Interviewer: The target is an HTH domain-containing protein from a Bacteroidota bacterium, possibly just one domain of it: MNQQQRELVERIGVINEKLGLQPVAARVNALLLVSEKNRLTFDEIQEELQVSKSSVSNAINLLLSTGQIDYITLPGERKRYFRTNIEKWPRLIERLMDFAVMYRNLFREMMEMRHDKDPDFIRSVEGLIDFINRLLEEVPRMLNEYNQNRN

The starting design is a 94-residue minibinder: DDDDDDDDDDEERRRRVEQAAANLRQSHRNFNEAFREYKESDDDDEDERAFAFLAAVFSLYYFFSAMNLFLKAAKAAGMSKRERFSELLDILSN

A model of the two together, with the target as the first chain:
């Protein structure tokens, strides 16, 4: 990669980090977006970012779990080639909504198991549930409007 | 199938739980910071508020993903549902 591309990776990485992605994962995601190769191996990612193997492994696992990246294998090779899923952004929003429902229900169940009555903790969890409920109402409305305007 | 493999597998599963818990604690802190910044954002600065909202939404998604990985690792390590939820509550209480 040339110097201009390396600078773009860092700028996108900073934005990703500000949006809550951990520092190495933020830069792995940015690298896969900027790279002229459509896919990179583990070793290529590590070499380009100059970070430890354990950091790259942790970052890749986090990004796979969010669906922001995936991988393919090539015939005759055992290496995994990682790539961005940015073009599948509607699926990422759907996964967020599925998680929101699942974890709102989980938080409700966990509150039943809590025996202490710490008011600050209760308010924090209720605030989180309220934010999730707002998200579950607004995002589907926005997606429905987007799809209707395209048609 | 080997007894030596069983001991190594248990240690490896424990390491995965510990790593997943560490990732979960970090993502929880990241979300709490983003959510606080959103709640404190200036209503009159639309760009600041929009970015703060996006940061809260994305950091929440990362938090959910870390939680999912923790629960899977804890289940694979043989923790009961009650043990997994109790540990999760401990992480989220800090």
């Amino acid at each position: 990669m040339n110097q201009q591309q390396r600078e773009l990776v860092e700028r996108i990485g900073v934005i990703n980090e500000k949006l809550g992605l951990q520092p190495v994962a933020a830069r792995v995601n940015a690298l896969l977006l900027v790279s002229e190769k459509n896919r990179l191996t583990f070793d290529e990612i590590q070499e380009e970012l100059q970070v430890s193997k354990s950091s790259v492994s942790n970052a890749i696992n986090l990004l796979l779990s969010t669906g922001q990246i995936d991988y393919i294998t090539l015939p005759g090779e055992r290496k995994r080639y990682f790539r961005t899923n940015i073009e599948k952004w509607p699926r990422l929003i759907e996964r967020l909504m599925d998680f929101a429902v699942m974890y709102r229900n989980l938080f409700r169940e966990m509150m039943e198991m809590r025996h202490d009555k710490d008011p600050d903790f209760i308010r924090s969890v209720e605030g989180l549930i309220d934010f999730i409920n707002r998200l579950l109402e607004e995002v589907p409305r926005m997606l429905n409007e987007y799809n209707q305007n395209r048609n | 199938d080997d007894d030596d493999d069983d001991d190594d597998d248990d240690e490896e599963r424990r390491r995965r739980v510990e790593q997943a818990a560490a990732n979960l604690r970090q993502s929880h802190r990241n979300f709490n910071e983003a959510f606080r910044e959103y709640k404190e954002s200036d209503d009159d600065d639309e760009d600041e508020r929009a970015f703060a909202f996006l940061a809260a939404v994305f950091s929440l998604y990362y938090f959910f993903s870390a939680m999912n990985l923790f629960l899977k690792a804890a289940k694979a390590a043989g923790m009961s549902k009650r043990e997994r939820f109790s540990e999760l509550l401990d992480i989220l209480s800090n």

Where do they meet?

Designer: The site is largely helical and hydrophobic. The binder's second helix lies against the target's Leu19, Thr66, Leu96, Phe99, Tyr103 and Phe107. Its first helix reaches target Gln22, Asn58, Leu128 and Phe131, and its third covers the area around target Met110. All structures and outcomes here come from computer prediction, with nothing measured at the bench.

Interviewer: Each mutant is compared with the reference, the best design so far, and substitutions are always in the binder. What does Tyr61→Arg do?

Designer: It is predicted to be very harmful. The tyrosine, on the second helix, rests against target Thr66, Arg95, Leu96 and Phe99, and hydrogen-bonds to Arg95 and the Thr66 backbone. With arginine, the model cannot place the binder reliably. Losing the ring and bringing a positive charge near Arg95 could both contribute.

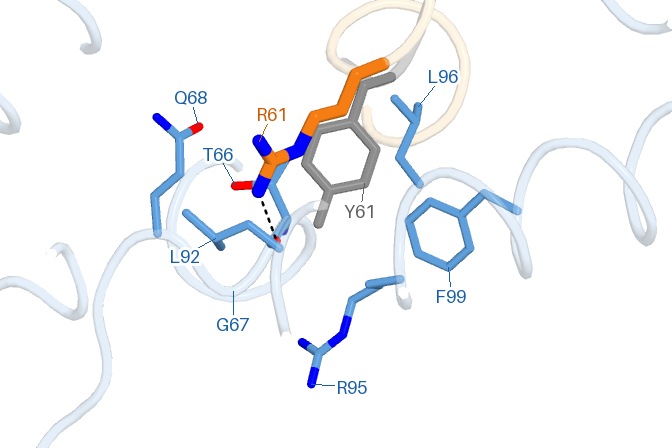
Tyr61→Arg, with the old side chain gray, the new one orange and target residues blue, including Thr66, Arg95, Leu96 and Phe99. The close-ups each come from a single predicted structure, whose polar contacts are dashed; some don't hold up in repeat predictions, and the text doesn't count them.

Interviewer: And Asn68→Gln, further along that helix?

Designer: Predicted binding is reduced. Asparagine hydrogen-bonds to target Tyr103 through both backbone and side chain. Glutamine keeps the backbone bond and leans on target Phe99, but loses the side-chain bond. Its extra carbon may carry the amide out of position.

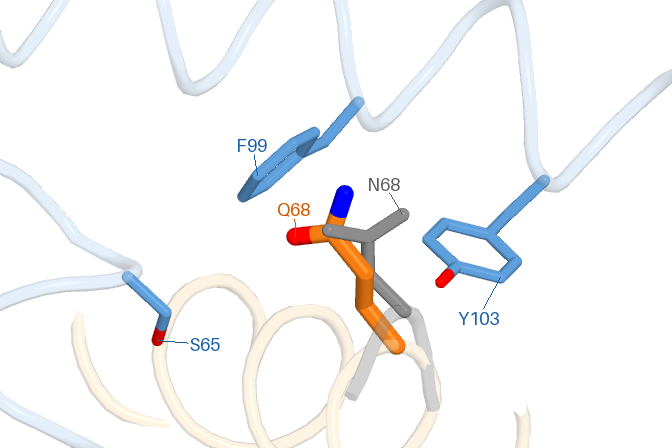
Asn68→Gln beside target Ser65, Phe99 and Tyr103.

Interviewer: What about Phe31→Ala, on the first helix?

Designer: That mutant is far less likely to bind, by the model, and has no dependable docked position. The phenylalanine lies against target Leu128. A methyl group presumably leaves that hydrophobic surface uncovered, and may also support the binder's own fold less well.

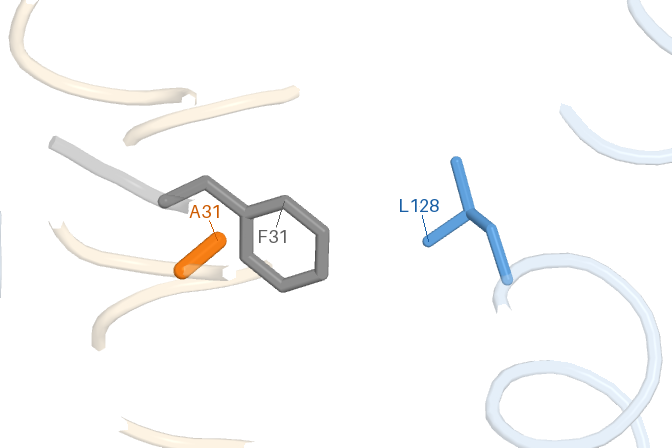
Phe31→Ala with target Leu128.

Interviewer: How does Phe53→Tyr + Ser59→Asp + Phe64→Ala fare?

Designer: The modelled interface deteriorates sharply, leaving the arrangement uncertain. All three sit on the second helix. In the reference, Phe53 touches target Phe131, Ser59 makes a backbone hydrogen bond with target Leu19, and Phe64 nestles among target Leu96, Phe99, Ala100, Tyr103 and Ile132. Emptying that pocket is a plausible cause, but the added hydroxyl and charge cannot be ruled out.

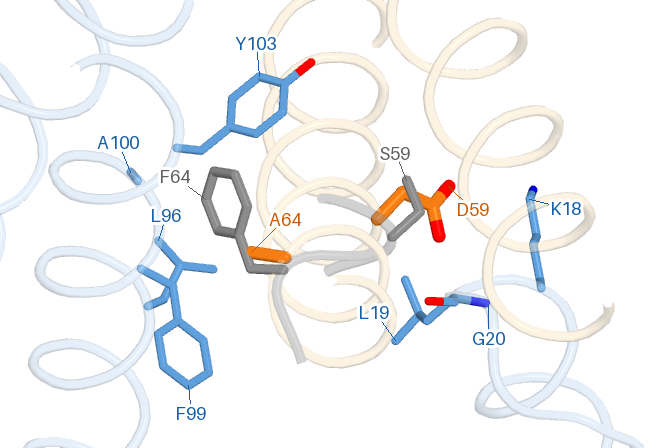
Phe64→Ala and Ser59→Asp near target Leu19, Leu96, Phe99 and Tyr103.

Interviewer: And Phe35→Met + Tyr38→Phe + Leu60→Ile?

Designer: The combination is computed to be unfavorable, with no trustworthy placement. All three original side chains converge on target Phe131, from the first and second helices. The replacements remain hydrophobic, so shape or the tyrosine's hydroxyl may matter, though their effects cannot be separated.

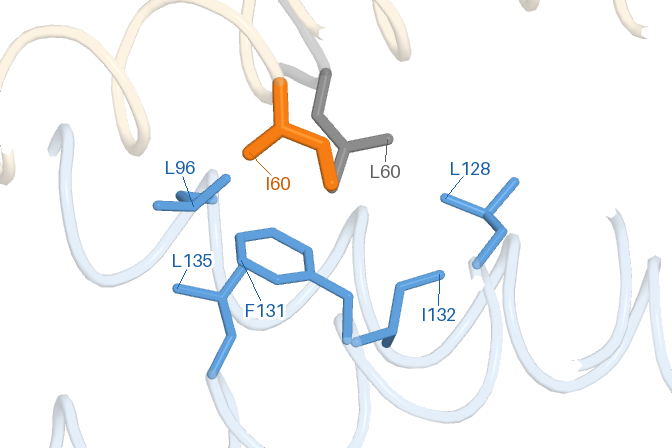
Leu60→Ile among target Leu128, Phe131, Ile132 and Leu135.

Interviewer: What happens with Gln26→Ser + Met67→Phe + Phe85→Met, one on each helix?

Designer: Predicted binding drops, and the model settles on no clear complex. In the reference, Gln26 meets target Gln22, Met67 lies against target Tyr103 and Phe107, and Phe85 covers target Leu106, Met110 and Met113. Shortening the glutamine and exchanging flexible chains and rigid rings could each disturb the fit.

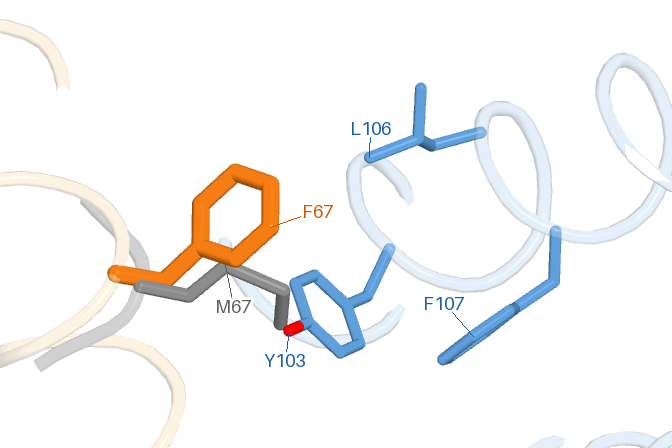
Met67→Phe by target Tyr103, Leu106 and Phe107.

Interviewer: Suppose the pairing is Met67→Phe + Leu69→Val.

Designer: This is also predicted to be harmful, and the docking is again unresolved. Besides changing Met67, it shortens a leucine that touches target Ser65. Both mutants containing Phe67 fall behind, which hints that methionine adapts better to the target's aromatic rings, but neither tests it alone.

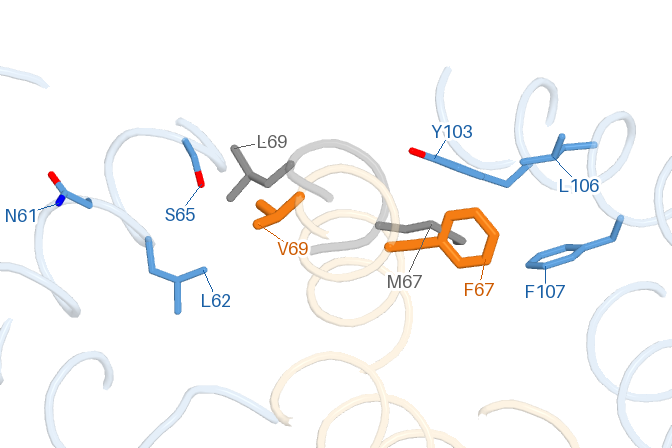
Met67→Phe and Leu69→Val near target Ser65, Tyr103 and Phe107.

Interviewer: How about Phe35→Val + Leu88→Tyr?

Designer: By the model, it is less likely to bind, and no convincing arrangement emerges. Valine removes a ring that lay against target Phe131, while tyrosine puts a larger, more polar group where the third helix meets target Met110. Either could be responsible.

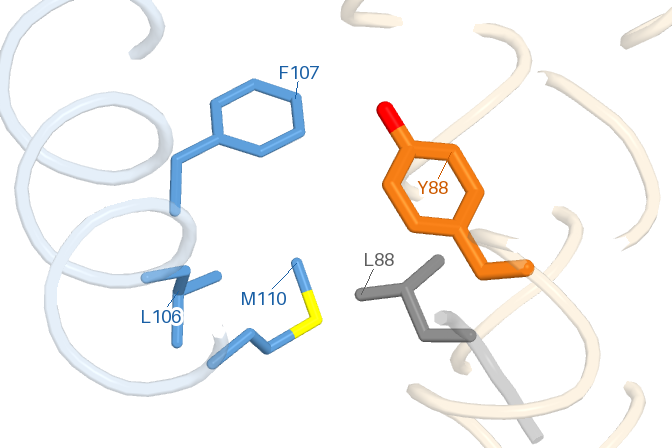
Leu88→Tyr beside target Leu106, Phe107 and Met110.

Interviewer: What does Gln19→Ser do, on the first helix?

Designer: Predicted binding is essentially unchanged. Both side chains only graze target Asn58. Elsewhere, binder Ser27 gains a hydrogen bond to target Gln22, and binder Asn68 loses one to target Tyr103. The position seems to contribute little here, and the reference stays.

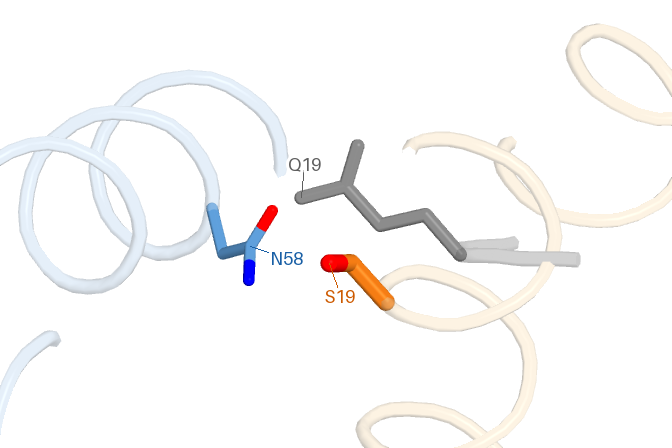
Gln19→Ser with target Asn58.

Interviewer: And Val57→Asp, on the second helix?

Designer: The modelled interface deteriorates. Valine sits just within reach of target Leu96, Phe131 and Leu135. Aspartate presses against Leu135, and binder Phe53 picks up target Glu138. Those contacts probably cannot repay the cost of taking a charged group out of water and into hydrophobic surroundings.

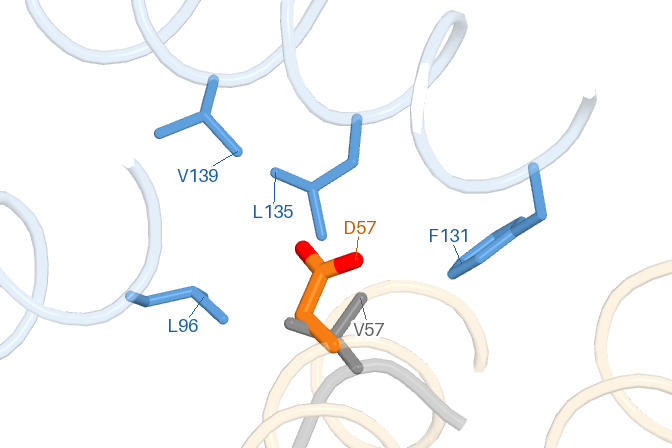
Val57→Asp among target Leu96, Phe131, Leu135 and Val139.

Interviewer: What about Tyr62→Trp?

Designer: It is computed to be unfavorable. This second-helix tyrosine fits against target Gly20, Leu21, Thr66 and Gln68. Tryptophan gives up Gly20 and reaches target Leu62 and Leu63, while binder Phe63 loses touch with target Phe107. The larger ring may nudge the helix out of its seat.

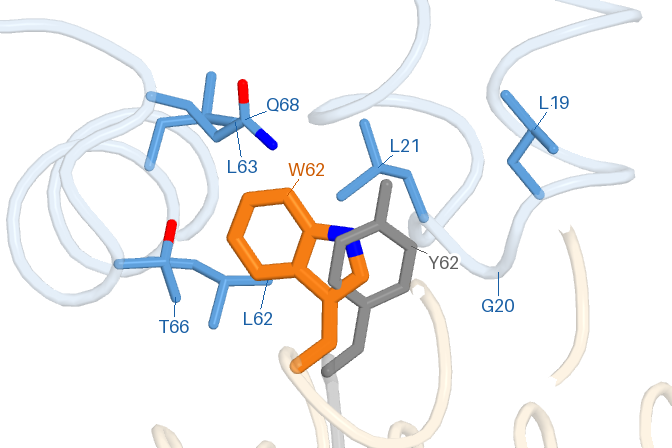
Tyr62→Trp amid target Gly20, Leu21, Leu62, Leu63, Thr66 and Gln68.

Interviewer: And Ser65→Val, a turn further on?

Designer: Predicted binding is greatly improved, and this mutant becomes the reference. The binder's serine only brushes the target's Ser65, Thr66 and Phe99. Valine fits snugly against them, and binder Asn68 now contacts Phe99 too. A small hydrophobic branch appears to fill space that the serine left open.

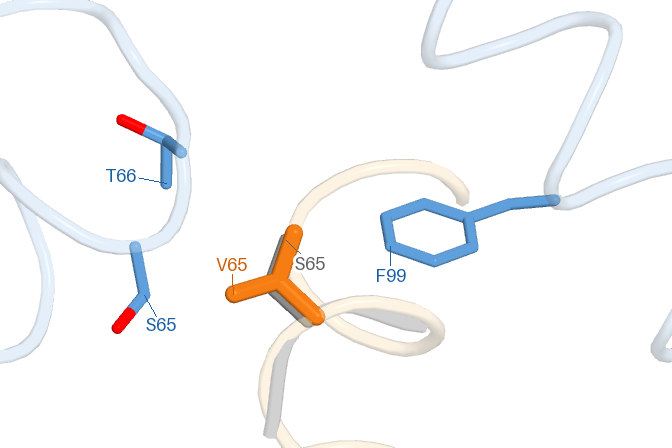
Ser65→Val against the target's Ser65, Thr66 and Phe99.

Interviewer: With Val65 in place, how does Phe53→Ile + Tyr62→Phe + Phe64→Met do?

Designer: It is much less likely to bind, by the model. Ile53 makes no lasting contact where phenylalanine met target Phe131 and Leu135. Phe62 keeps its neighbors and adds target Leu19, but lacks the hydroxyl that bonds to target Gln68 in this reference. Met64 retains target Phe99, Ala100 and Tyr103 but loses Leu96 and Ile132. Each gives something up, so the cost may be shared.

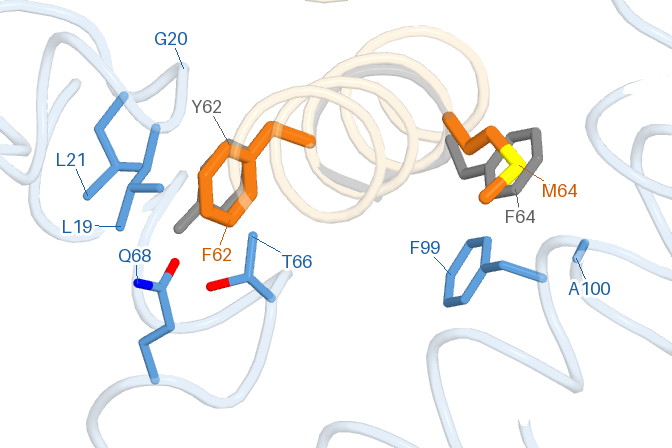
Tyr62→Phe and Phe64→Met near target Leu19, Thr66, Gln68, Phe99 and Ala100.

Interviewer: What about Ala66→Met + Leu69→Asn + Leu89→Met?

Designer: The set is predicted to be helpful and becomes the reference. Met66 reaches target Leu62, where alanine had no consistent partner. Asn69 turns simple contact with target Ser65 into a hydrogen bond. On the third helix, Met89 keeps target Met110 and Phe121 and adds Arg114. Meanwhile, the first helix loses contacts with target Asn58 and Gln22. The gains seem to outweigh that, though no single substitution can take the credit.

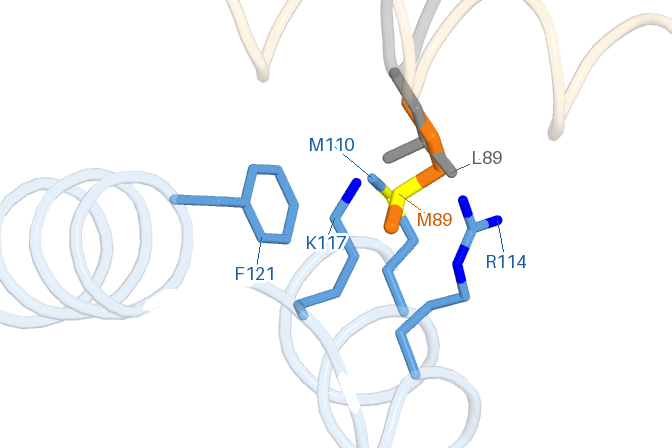
Leu89→Met with target Met110, Arg114, Lys117 and Phe121.

Interviewer: And Gln26→Tyr + Asn30→Ser, on the first helix?

Designer: The modelled interface improves, so both are kept. Glutamine was by now only skimming target Gln22, whereas tyrosine lies against Gln22 and Pro23. Position 30 stays at the fringe of target Gly20 either way. Binder Gln19 regains target Asn58, binder Asn23 hydrogen-bonds to target Gln22, and binder Ser59 recovers its backbone bond with target Leu19. A ring against proline is an appealing explanation, but the serine may contribute too.

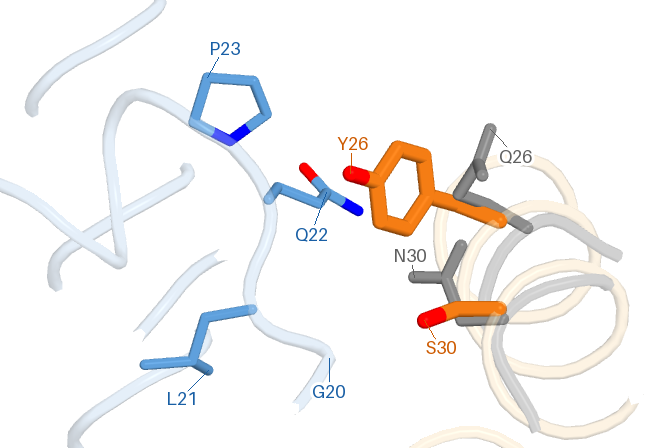
Gln26→Tyr and Asn30→Ser along target Gly20, Leu21, Gln22 and Pro23.

Interviewer: Which design comes out best overall?

Designer: That one, carrying Gln26→Tyr + Asn30→Ser + Ser65→Val + Ala66→Met + Leu69→Asn + Leu89→Met. Its interface is modelled with confidence, and its predicted binding is far better than the starting design's.

Its sequence is: DDDDDDDDDDEERRRRVEQAAANLRYSHRSFNEAFREYKESDDDDEDERAFAFLAAVFSLYYFFVMMNNFLKAAKAAGMSKRERFSELMDILSN

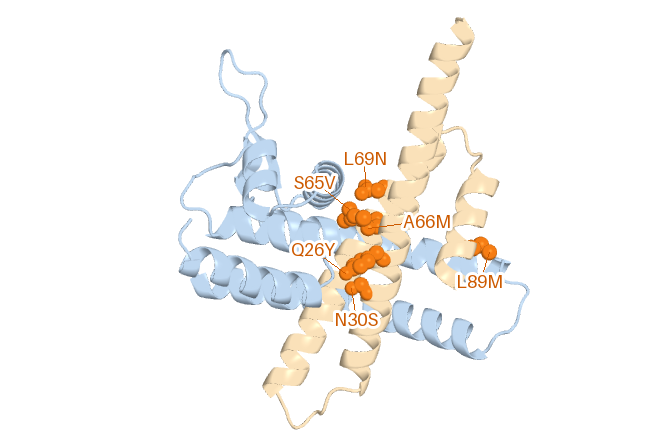
The whole final complex, with the target pale blue, the binder pale orange and side chains that differ from the start as orange spheres.

Interviewer: So what does this target want from a binder?

Designer: The predictions favor an aromatic, closely fitted core. On the binder, that means Phe31 against target Leu128, Tyr61 packing and hydrogen-bonding between target Thr66 and Arg95, and Tyr62 beside the target's Gly20 loop. The clearest gain is a small hydrophobic side chain, valine, at binder position 65, facing target Thr66 and Phe99. Binder position 68 does better with asparagine than glutamine.

On evidence from combined substitutions only, they also favor keeping Phe64 in its pocket, Met67 against target Tyr103 and Phe107, and the cluster of Phe35, Tyr38, Phe53 and Leu60 around target Phe131. The same caution applies to the additions around the edge: tyrosine at 26, methionine at 66 and 89, and a hydrogen-bonding asparagine at 69.

They disfavor arginine at binder position 61, aspartate in the hydrophobic surroundings of 57, shrinking the ring at 31 to a methyl and enlarging the one at 62. A new contact seems to help when its size and polarity suit the spot and the core stays seated.